# Substitutions at the interface between a minibinder and LexA

A methionine projects from a helix of the SOS-response transcriptional repressor LexA from Hyphomicrobiales, beside the protein's C-terminal strand. That helix and strand formed the site for a 69-residue minibinder.

Target sequence: MNVLEMAGLIAPMSDLRAQQLAWLDNIISSSGLTLTDIARRAGLNPSTLSRFHANDDSGHTLTSRSVKKIEDATGVPAYEQRIRPSMAFFSEEEGEPYIFNDKAQDIMIHALRAVADRSKAVELWTLKTTALSAAGFDRGDVVVVDRDEKVRPGDAVCALKFDHRRGISETVFRVYRTPYLLTALADGQPGLPDIVDNENVVIKGVVVGGCRLRG

Starting binder: GPTTGEFTLPIRVGGRLVRARASVELDGDDFVVRTIPAPDATPEDLAAAEEFARRLARAAEERLEAERR

Here is the predicted structure of the unmutated complex.
């Protein structure tokens, strides 16, 4: 049993379907390819992957041949080496998904979400970075990321930085100034800018609100 | 003790991006919202921030009511 299984961050290694789903999600996240794109590159019927990815068949797993074809086409291994890059993508540097578990805080989070625009496609994150501190969002804040909101200059955004060579991606929080992503630090130490090119750096959504909770 | 929060809400006022702030206190069923004024806020900025604070308070009250049912 590895550290990821002991921490409960990924499905146990005995659940092959869950492992394969996480692997495919990592490919999508790290490369920007759709399931259809992955299937076509691998020489698989697109319906094979879409049916596998659907949540209706909890016993459905990909065959070893299909896994190998996807590995060859994408360069992303399905094996335990790749769990670590997938874990690093989800884990920790700048934010983590918010988990509802406190009634008073949850009331405030629901209120925040209700006043934000375009709530249909929202994600909730707890910030672990100070990269938005001059934009009014600091480490420990819960932020609302709207995936459908149109990005405008000056917006705080959630973005993905891909390293296609290593098959990993990183979730970051930045301020968008066309075509750059910038850190907005209250203490004046800027990070290096990134260029949004929709291949290596992709904006995932706009930060449409946040709250800092105590109590 | 009471749960408190500080909200930051980006608002477009006449094409400018204003990051409005509000403080909130929830103590049992008592929910109080206050606008935190920006030092350079125009009257239009303040009005937008106050409207947002009212919407926030309403949303919180509606959620509290929903949880009692």
């Amino acid at each position: 049993m590895n550290v990821l299984e002991m921490a409960g961050l990924i499905a146990p290694m005995s659940d092959l379907r869950a492992q394969q789903l996480a692997w495919l999600d990592n490919i999508i996240s790290s490369s920007g390819l759709t399931l259809t794109d992955i299937a076509r590159r691998a020489g698989l019927n697109p319906s094979t992957l879409s049916r596998f990815h659907a949540n209706d068949d909890s016993g459905h797993t990909l065959t070893s041949r299909s896994v190998k074809k996807i590995e060859d086409a994408t360069g992303v291994p399905a094996y335990e080496q790749r769990i670590r890059p997938s874990m690093a993508f989800f884990s920790e540097e700048e934010g983590e998904p918010y988990i509802f578990n406190d009634k008073a805080q949850d009331i405030m989070i629901h209120a925040l979400r209700a006043v934000a625009d375009r709530s249909k496609a929202v994600e909730l994150w707890t910030l672990k970075t100070t990269a938005l501190s001059a934009a009014g969002f600091d480490r420990g804040d819960v932020v609302v990321v709207d995936r459908d909101e149109k990005v405008r200059p000056g917006d705080a955004v959630c973005a993905l930085k891909f390293d296609h060579r290593r098959g990993i991606s990183e979730t970051v929080f930045r301020v968008y100034r066309t075509p750059y992503l910038l850190t907005a630090l209250a203490d004046g130490q800027p990070g290096l800018p990134d260029i949004v090119d929709n291949e290596n750096v992709v904006i995932k959504g706009v930060v449409v609100g946040g709250c800092r909770l105590r109590g | 003790g009471p749960t408190t929060g500080e909200f930051t809400l980006p608002i477009r006022v006449g094409g400018r991006l204003v990051r409005a702030r509000a403080s909130v206190e929830l103590d049992g069923d008592d929910f109080v919202v206050r606008t935190i004024p920006a030092p350079d806020a125009t009257p239009e900025d303040l009005a937008a921030a106050e409207e947002f604070a009212r919407r926030l308070a309403r949303a919180a009250e509606e959620r509290l009511e929903a949880e009692r049912r």

All structures and changes in binding described here were computed, and none was checked by experiment.

In the starting model, the binder's first strand paired with the target's terminal strand, with backbone hydrogen bonds from T4, E6 and T8 to target R214, R212 and G210. Binder T3, F7 and V24 gathered around the methionine, M108, while the binder helix lay along target I107, A111 and V115. Throughout, residues numbered above 100 belong to the target.

## L64→I

The L64→I mutant was predicted to perform on par with the starting design. Both side chains rested against target I107 from the binder helix, so this contact seemed indifferent to where the chain branched. Leucine was kept.

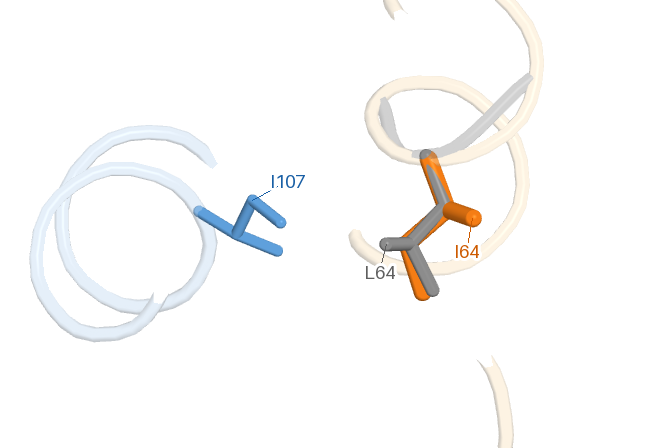
L64→I beside target I107, with the old side chain in gray, the new one in orange and the target in blue. In every panel, a dashed line is a polar contact in that particular model; the text follows the consensus of the predictions, so the two can differ.

## T3→V + E6→D + F7→L

The binder bearing T3→V + E6→D + F7→L was predicted to engage LexA far less tightly than the starting design. In the first strand, F7 had nestled against target M108, L112 and C211, whereas leucine only grazed G210 and C211. The shorter D6 kept its backbone bond but lost the salt bridge to R214, and V3 scarcely reached A104 and M108. Any of these losses could have contributed.

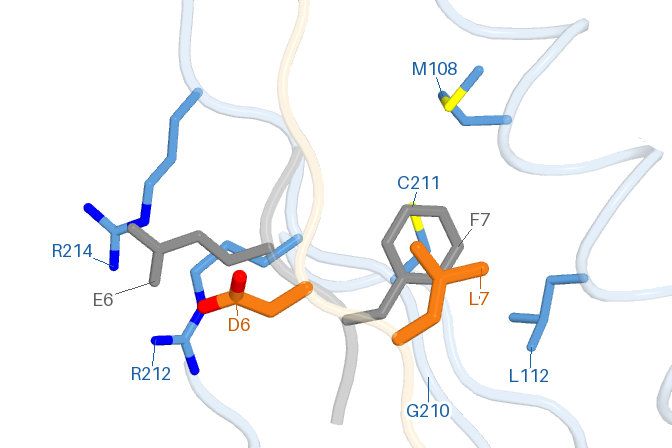
F7→L and E6→D with target M108, L112, G210, C211, R212 and R214.

## E6→L + R12→W + E67→A

With E6→L + R12→W + E67→A, the modelled complex seemed more tightly bound than the starting one. L6 gave up the salt bridge to target R214 but lay against R212, keeping its backbone bond. R12 had paired with target D155 while sitting near the positive R152. Tryptophan still leaned on R152 and hydrogen-bonded to D155, plausibly preserving the fit without the repulsion. In the helix, A67 lost the glutamate's contact with K103. The contributions could not be separated, and all three substitutions passed into the working design.

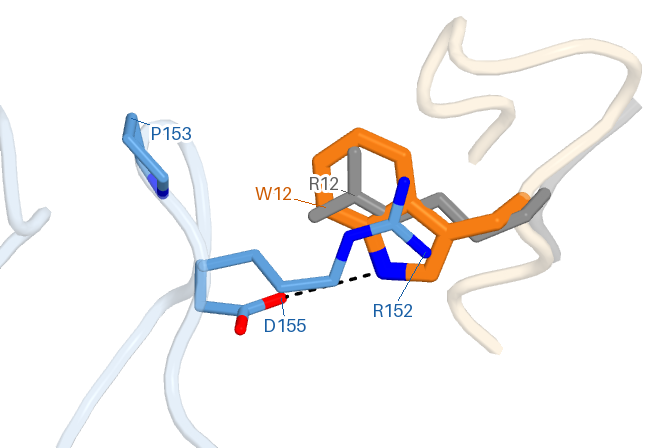
R12→W with target R152, P153 and D155.

## T4→Y

For T4→Y, predicted affinity fell far below that of the working design. T4 had bonded through its backbone to target R214, near the beginning of the paired strand. The mutant could not be placed reliably on LexA, so no contacts were available to explain the loss.

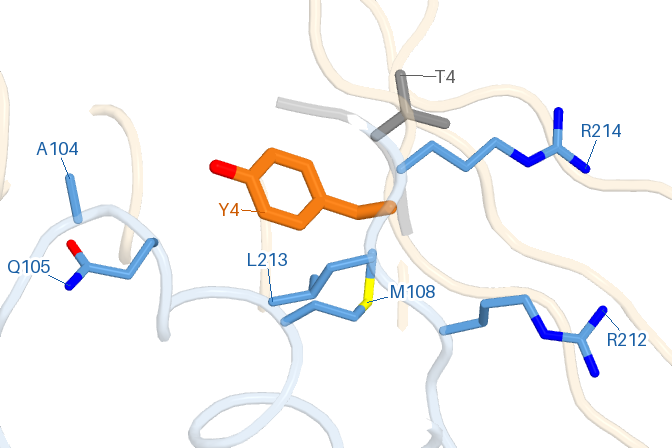
T4→Y with target A104, Q105, M108, R212, L213 and R214.

## F7→Y

The computed consequence of F7→Y was much weaker binding. The ring left target M108, L112 and C211 for R214, and the strand slipped by a residue: Y7 now bonded to R212 and G5 to R214, while L6 took over the contacts with M108 and C211. The nonpolar site probably could not accommodate a hydroxyl that needed a hydrogen-bonding partner.

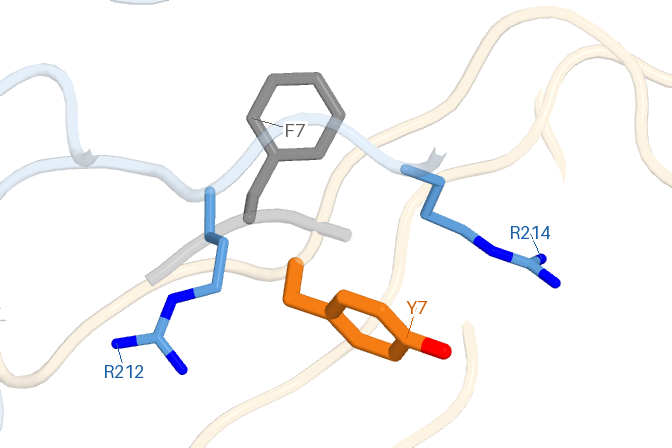
F7→Y near target R212 and R214, with the old binder laid onto the new pose.

## G5→V

The G5→V mutant was predicted to perform far worse than the working design. Glycine had brushed target M108, C211, R212 and L213, and valine made only glancing contact with R212, L213 and R214. Elsewhere, binder L9 lost A116 and F31 met M108. There may have been little room for a side chain at this point in the binder's first strand, although the contacts did not establish that.

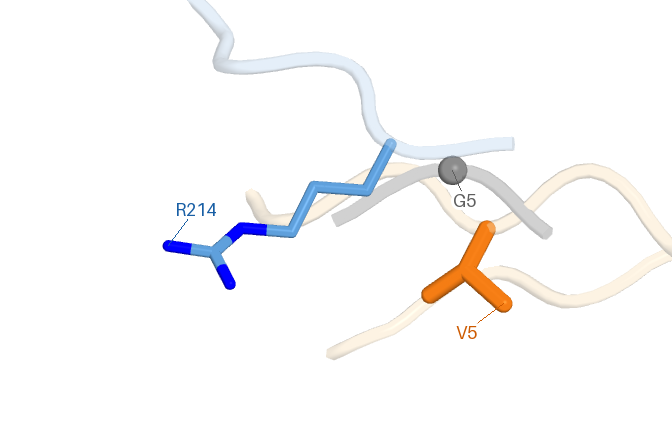
G5→V near target R214, with the old binder laid onto the new pose.

## G5→S + L56→Y + A67→Q

The binder carrying G5→S + L56→Y + A67→Q was expected to hold LexA much less tightly than the working design. Y56 kept leucine's contacts with target A111 and V115, reached M108 and L112, and hydrogen-bonded to the M108 backbone. Q67 met I107, and S5 made the same light contacts as glycine. Binder F7, however, lost L112. The tyrosine may have competed with F7 for space, or serine may have fitted poorly in the strand.

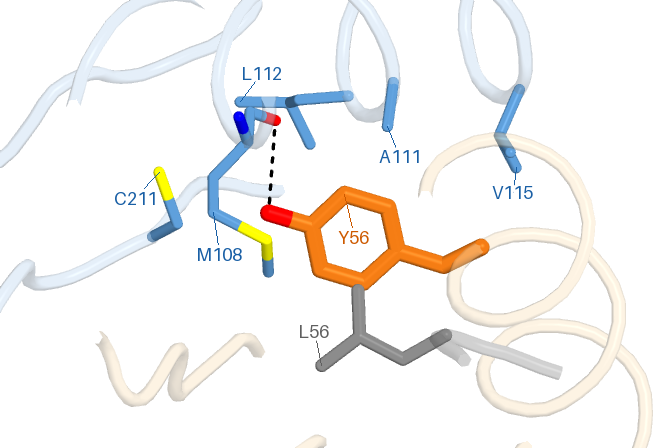
L56→Y among target M108, A111, L112, V115 and C211.

## R21→P + L26→F + L64→F

With R21→P + L26→F + L64→F, the predicted complex seemed far more loosely bound. P21 removed a positive charge near target R212, F26 lost leucine's slight contact with the target helix, and F64 stayed on I107. The binder shifted, breaking the backbone bond from L6 to R212 and separating F7 from L112. Proline lacks an amide hydrogen and could have disturbed the second strand, but it was not tested alone.

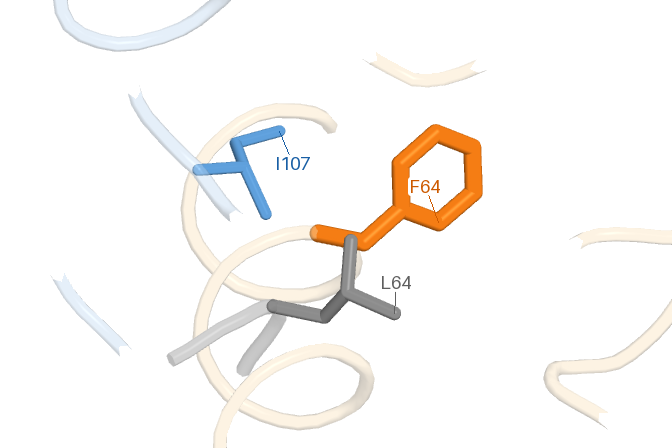
L64→F beside target I107.

## L6→E + R19→Y + A20→P

After L6→E + R19→Y + A20→P, computed affinity was lower than that of the working design. E6 kept the backbone bond to target R212 but lost leucine's packing, without recovering the original salt bridge. In the second strand, R19 had hydrogen-bonded to the backbones of target A135 and G154, which tyrosine merely skimmed. Position 20 made no lasting contact before or after, so any cost of the proline was probably indirect.

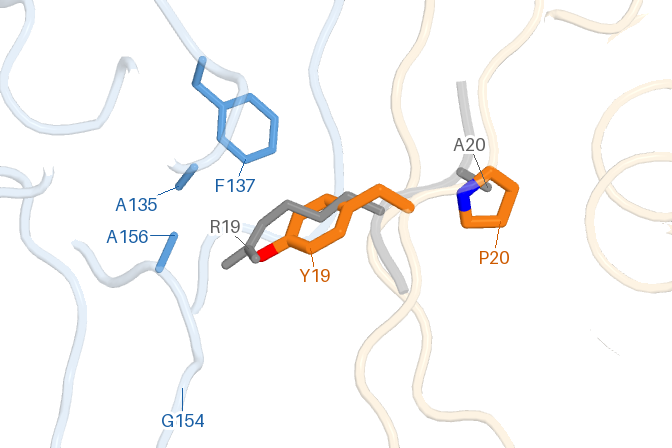
R19→Y and A20→P with target A135, F137, G154 and A156.

## T4→Y + F52→L + L56→R

The combination T4→Y + F52→L + L56→R sharply worsened predicted binding. Here Y4 retained the backbone bond to target R214 and also lay against that residue. The binder helix, however, let go of V115 at positions 52, 55 and 56. R56 had also left A111 and sat beside the like-charged R118. Exchanging nonpolar packing for repulsion was a likely cost, though T4→Y had already been damaging by itself.

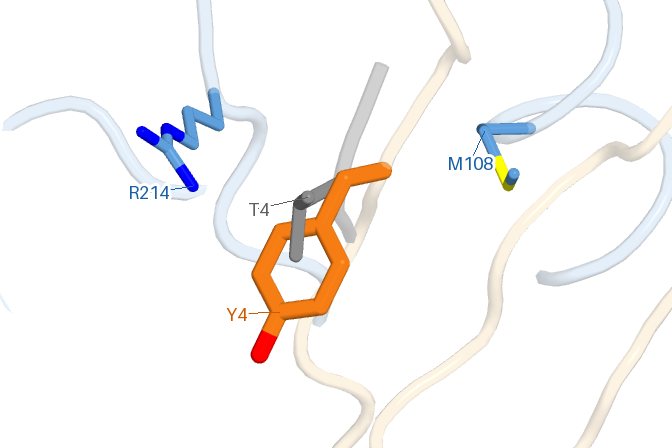
T4→Y with target M108 and R214.

## P2→A

Against LexA, the P2→A mutant fared far worse in the prediction than the working design. Proline, in the N-terminal loop, had only brushed target R214 and G215, and alanine made no stable contact. Yet the binder moved, T4 and L6 lost their backbone bonds, and F7 left L112. Proline's rigidity may have helped to position the start of the strand.

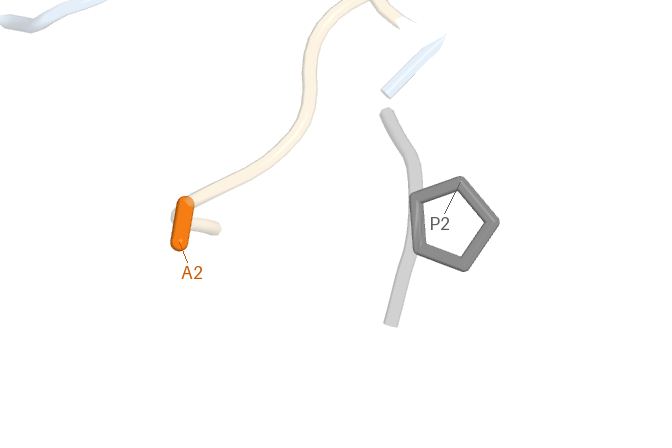
P2→A, with the old binder laid onto the new pose and no target residue close enough to draw.

## L9→V

The binder bearing L9→V was modelled as engaging LexA far less tightly than the working design. Leucine had reached from the first strand to V115 and A116 on the target helix. In a shifted pose, valine instead met F137 and G210 to R212, while binder F7 lost M108 and T8 lost its bond to G210. The shorter, β-branched side chain perhaps could not span the same gap.

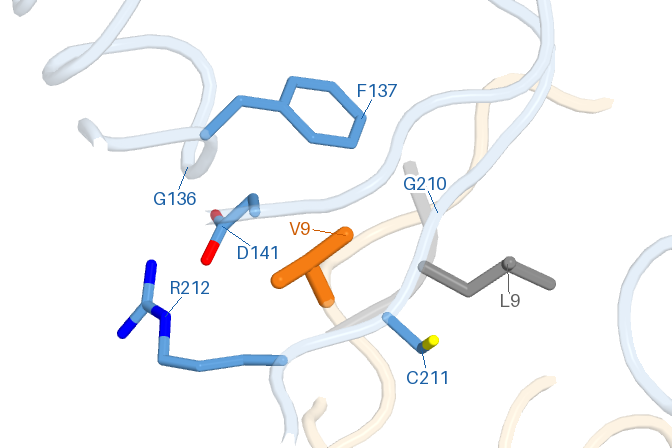
L9→V with target G136, F137, D141 and G210 to R212, the old binder laid onto the new pose.

## L9→Q

With L9→Q, the computed complex seemed about as tightly bound as with the working design. Glutamine replaced leucine's packing with a hydrogen bond to the backbone of target V115, although binder R19 lost its bonds to A135 and G154. Set beside the valine result, this suggested that reach, or the absence of β-branching, mattered more here than hydrophobicity. Leucine was retained.

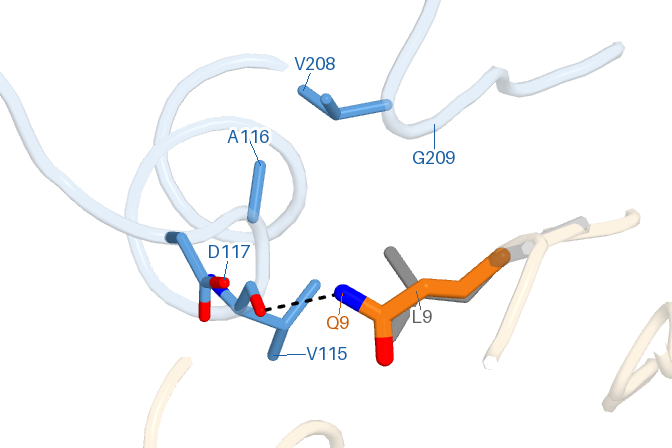
L9→Q with target V115, A116, D117, V208 and G209.

## L6→Y + L26→W + A59→V

For L6→Y + L26→W + A59→V, expected affinity was greatly diminished relative to the working design. Y6 lost both the backbone bond and the close packing that leucine had made with target R212, and W26 found no consistent partner. V59 added V115 to alanine's contact with A111, but the binder shifted, parting T8 from F137 and L9 from A116. Either aromatic substitution might have unsettled the sheet, and an effect of the valine could not be excluded.

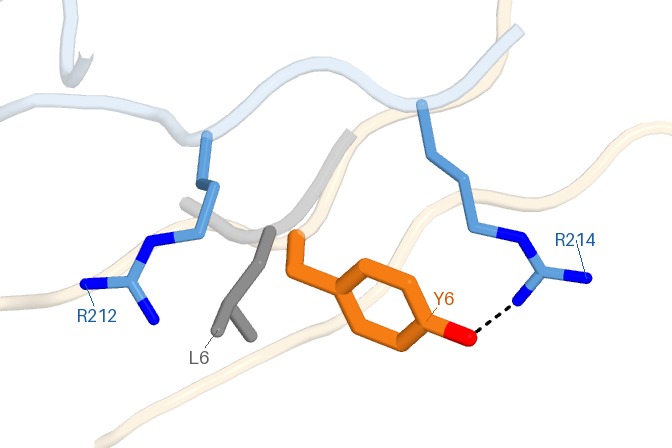
L6→Y beside target R212 and R214.

## A60→L

The predicted consequence of A60→L was improved binding. From the binder helix, alanine had hardly reached target I107 and A111. Leucine settled against A111, and binder L26 gained a contact with M108. The small side chain of A111 probably left a space that a larger aliphatic residue could fill. L60 joined the working design.

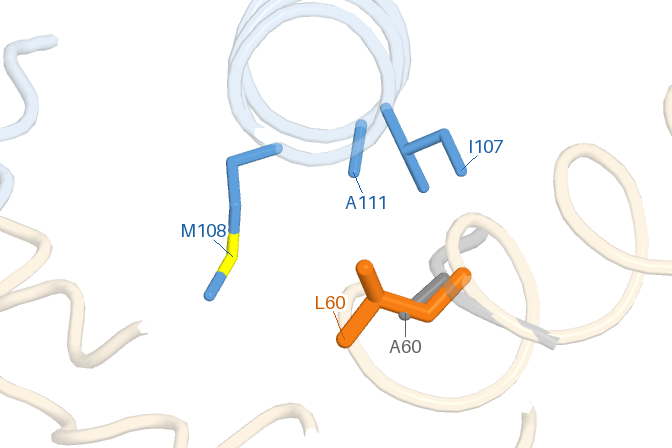
A60→L with target I107, M108 and A111.

## T4→Y + R19→N + L64→I

The T4→Y + R19→N + L64→I mutant was predicted to perform far worse than the updated working design. The original residues had contacted target R214, A135 and I107, respectively, but the mutant gave no trustworthy pose to compare. The earlier single substitutions made T4→Y a likelier cause than L64→I, while the effect of R19→N remained unknown.

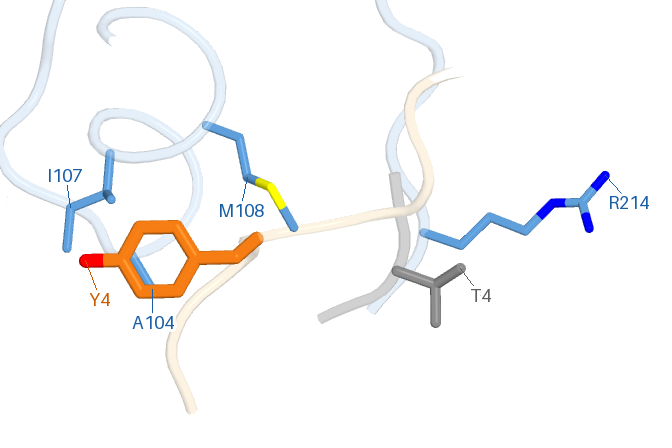
T4→Y with target A104, I107, M108 and R214, the mutant laid onto the earlier design's pose.

## The design with E6→L + R12→W + A60→L + E67→A

The best design overall carried E6→L + R12→W + A60→L + E67→A. It was predicted to bind better than the starting design, and its interface was modelled with confidence.

Final binder: GPTTGLFTLPIWVGGRLVRARASVELDGDDFVVRTIPAPDATPEDLAAAEEFARRLARALEERLEAARR

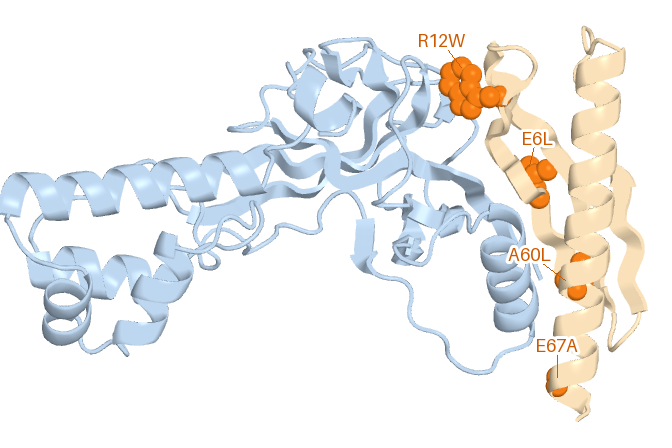
The whole final complex, with the target in pale blue, the binder in pale orange and the side chains that differ from the start as orange spheres.

## What LexA wants from a binder

The predictions favored a first strand held in register, with binder positions 4, 6 and 8 bonded to target R214, R212 and G210, and phenylalanine at 7 against M108, L112 and C211. They favored keeping P2, T4 and G5, even though P2 and G5 hardly contacted LexA. Position 9 accepted leucine or glutamine, both long enough to reach V115.

On the binder helix, the preferred face was nonpolar, with F52, L56, A59 and L60 covering target A111 and V115, and leucine or isoleucine at 64 against I107. Near the target's R212 and R152, the models favored uncharged L6 and W12, with R19 bonding to the A135 backbone, although that evidence came only from combined substitutions.

The predictions argued against tyrosine at 4 or 7, valine at 5 or 9, and alanine at 2. Less directly, they disfavored proline in the second strand, large aromatics at 26, and arginine or tyrosine at 56. Added contacts generally did not pay when the strand pairing or the packing of F7 was disturbed.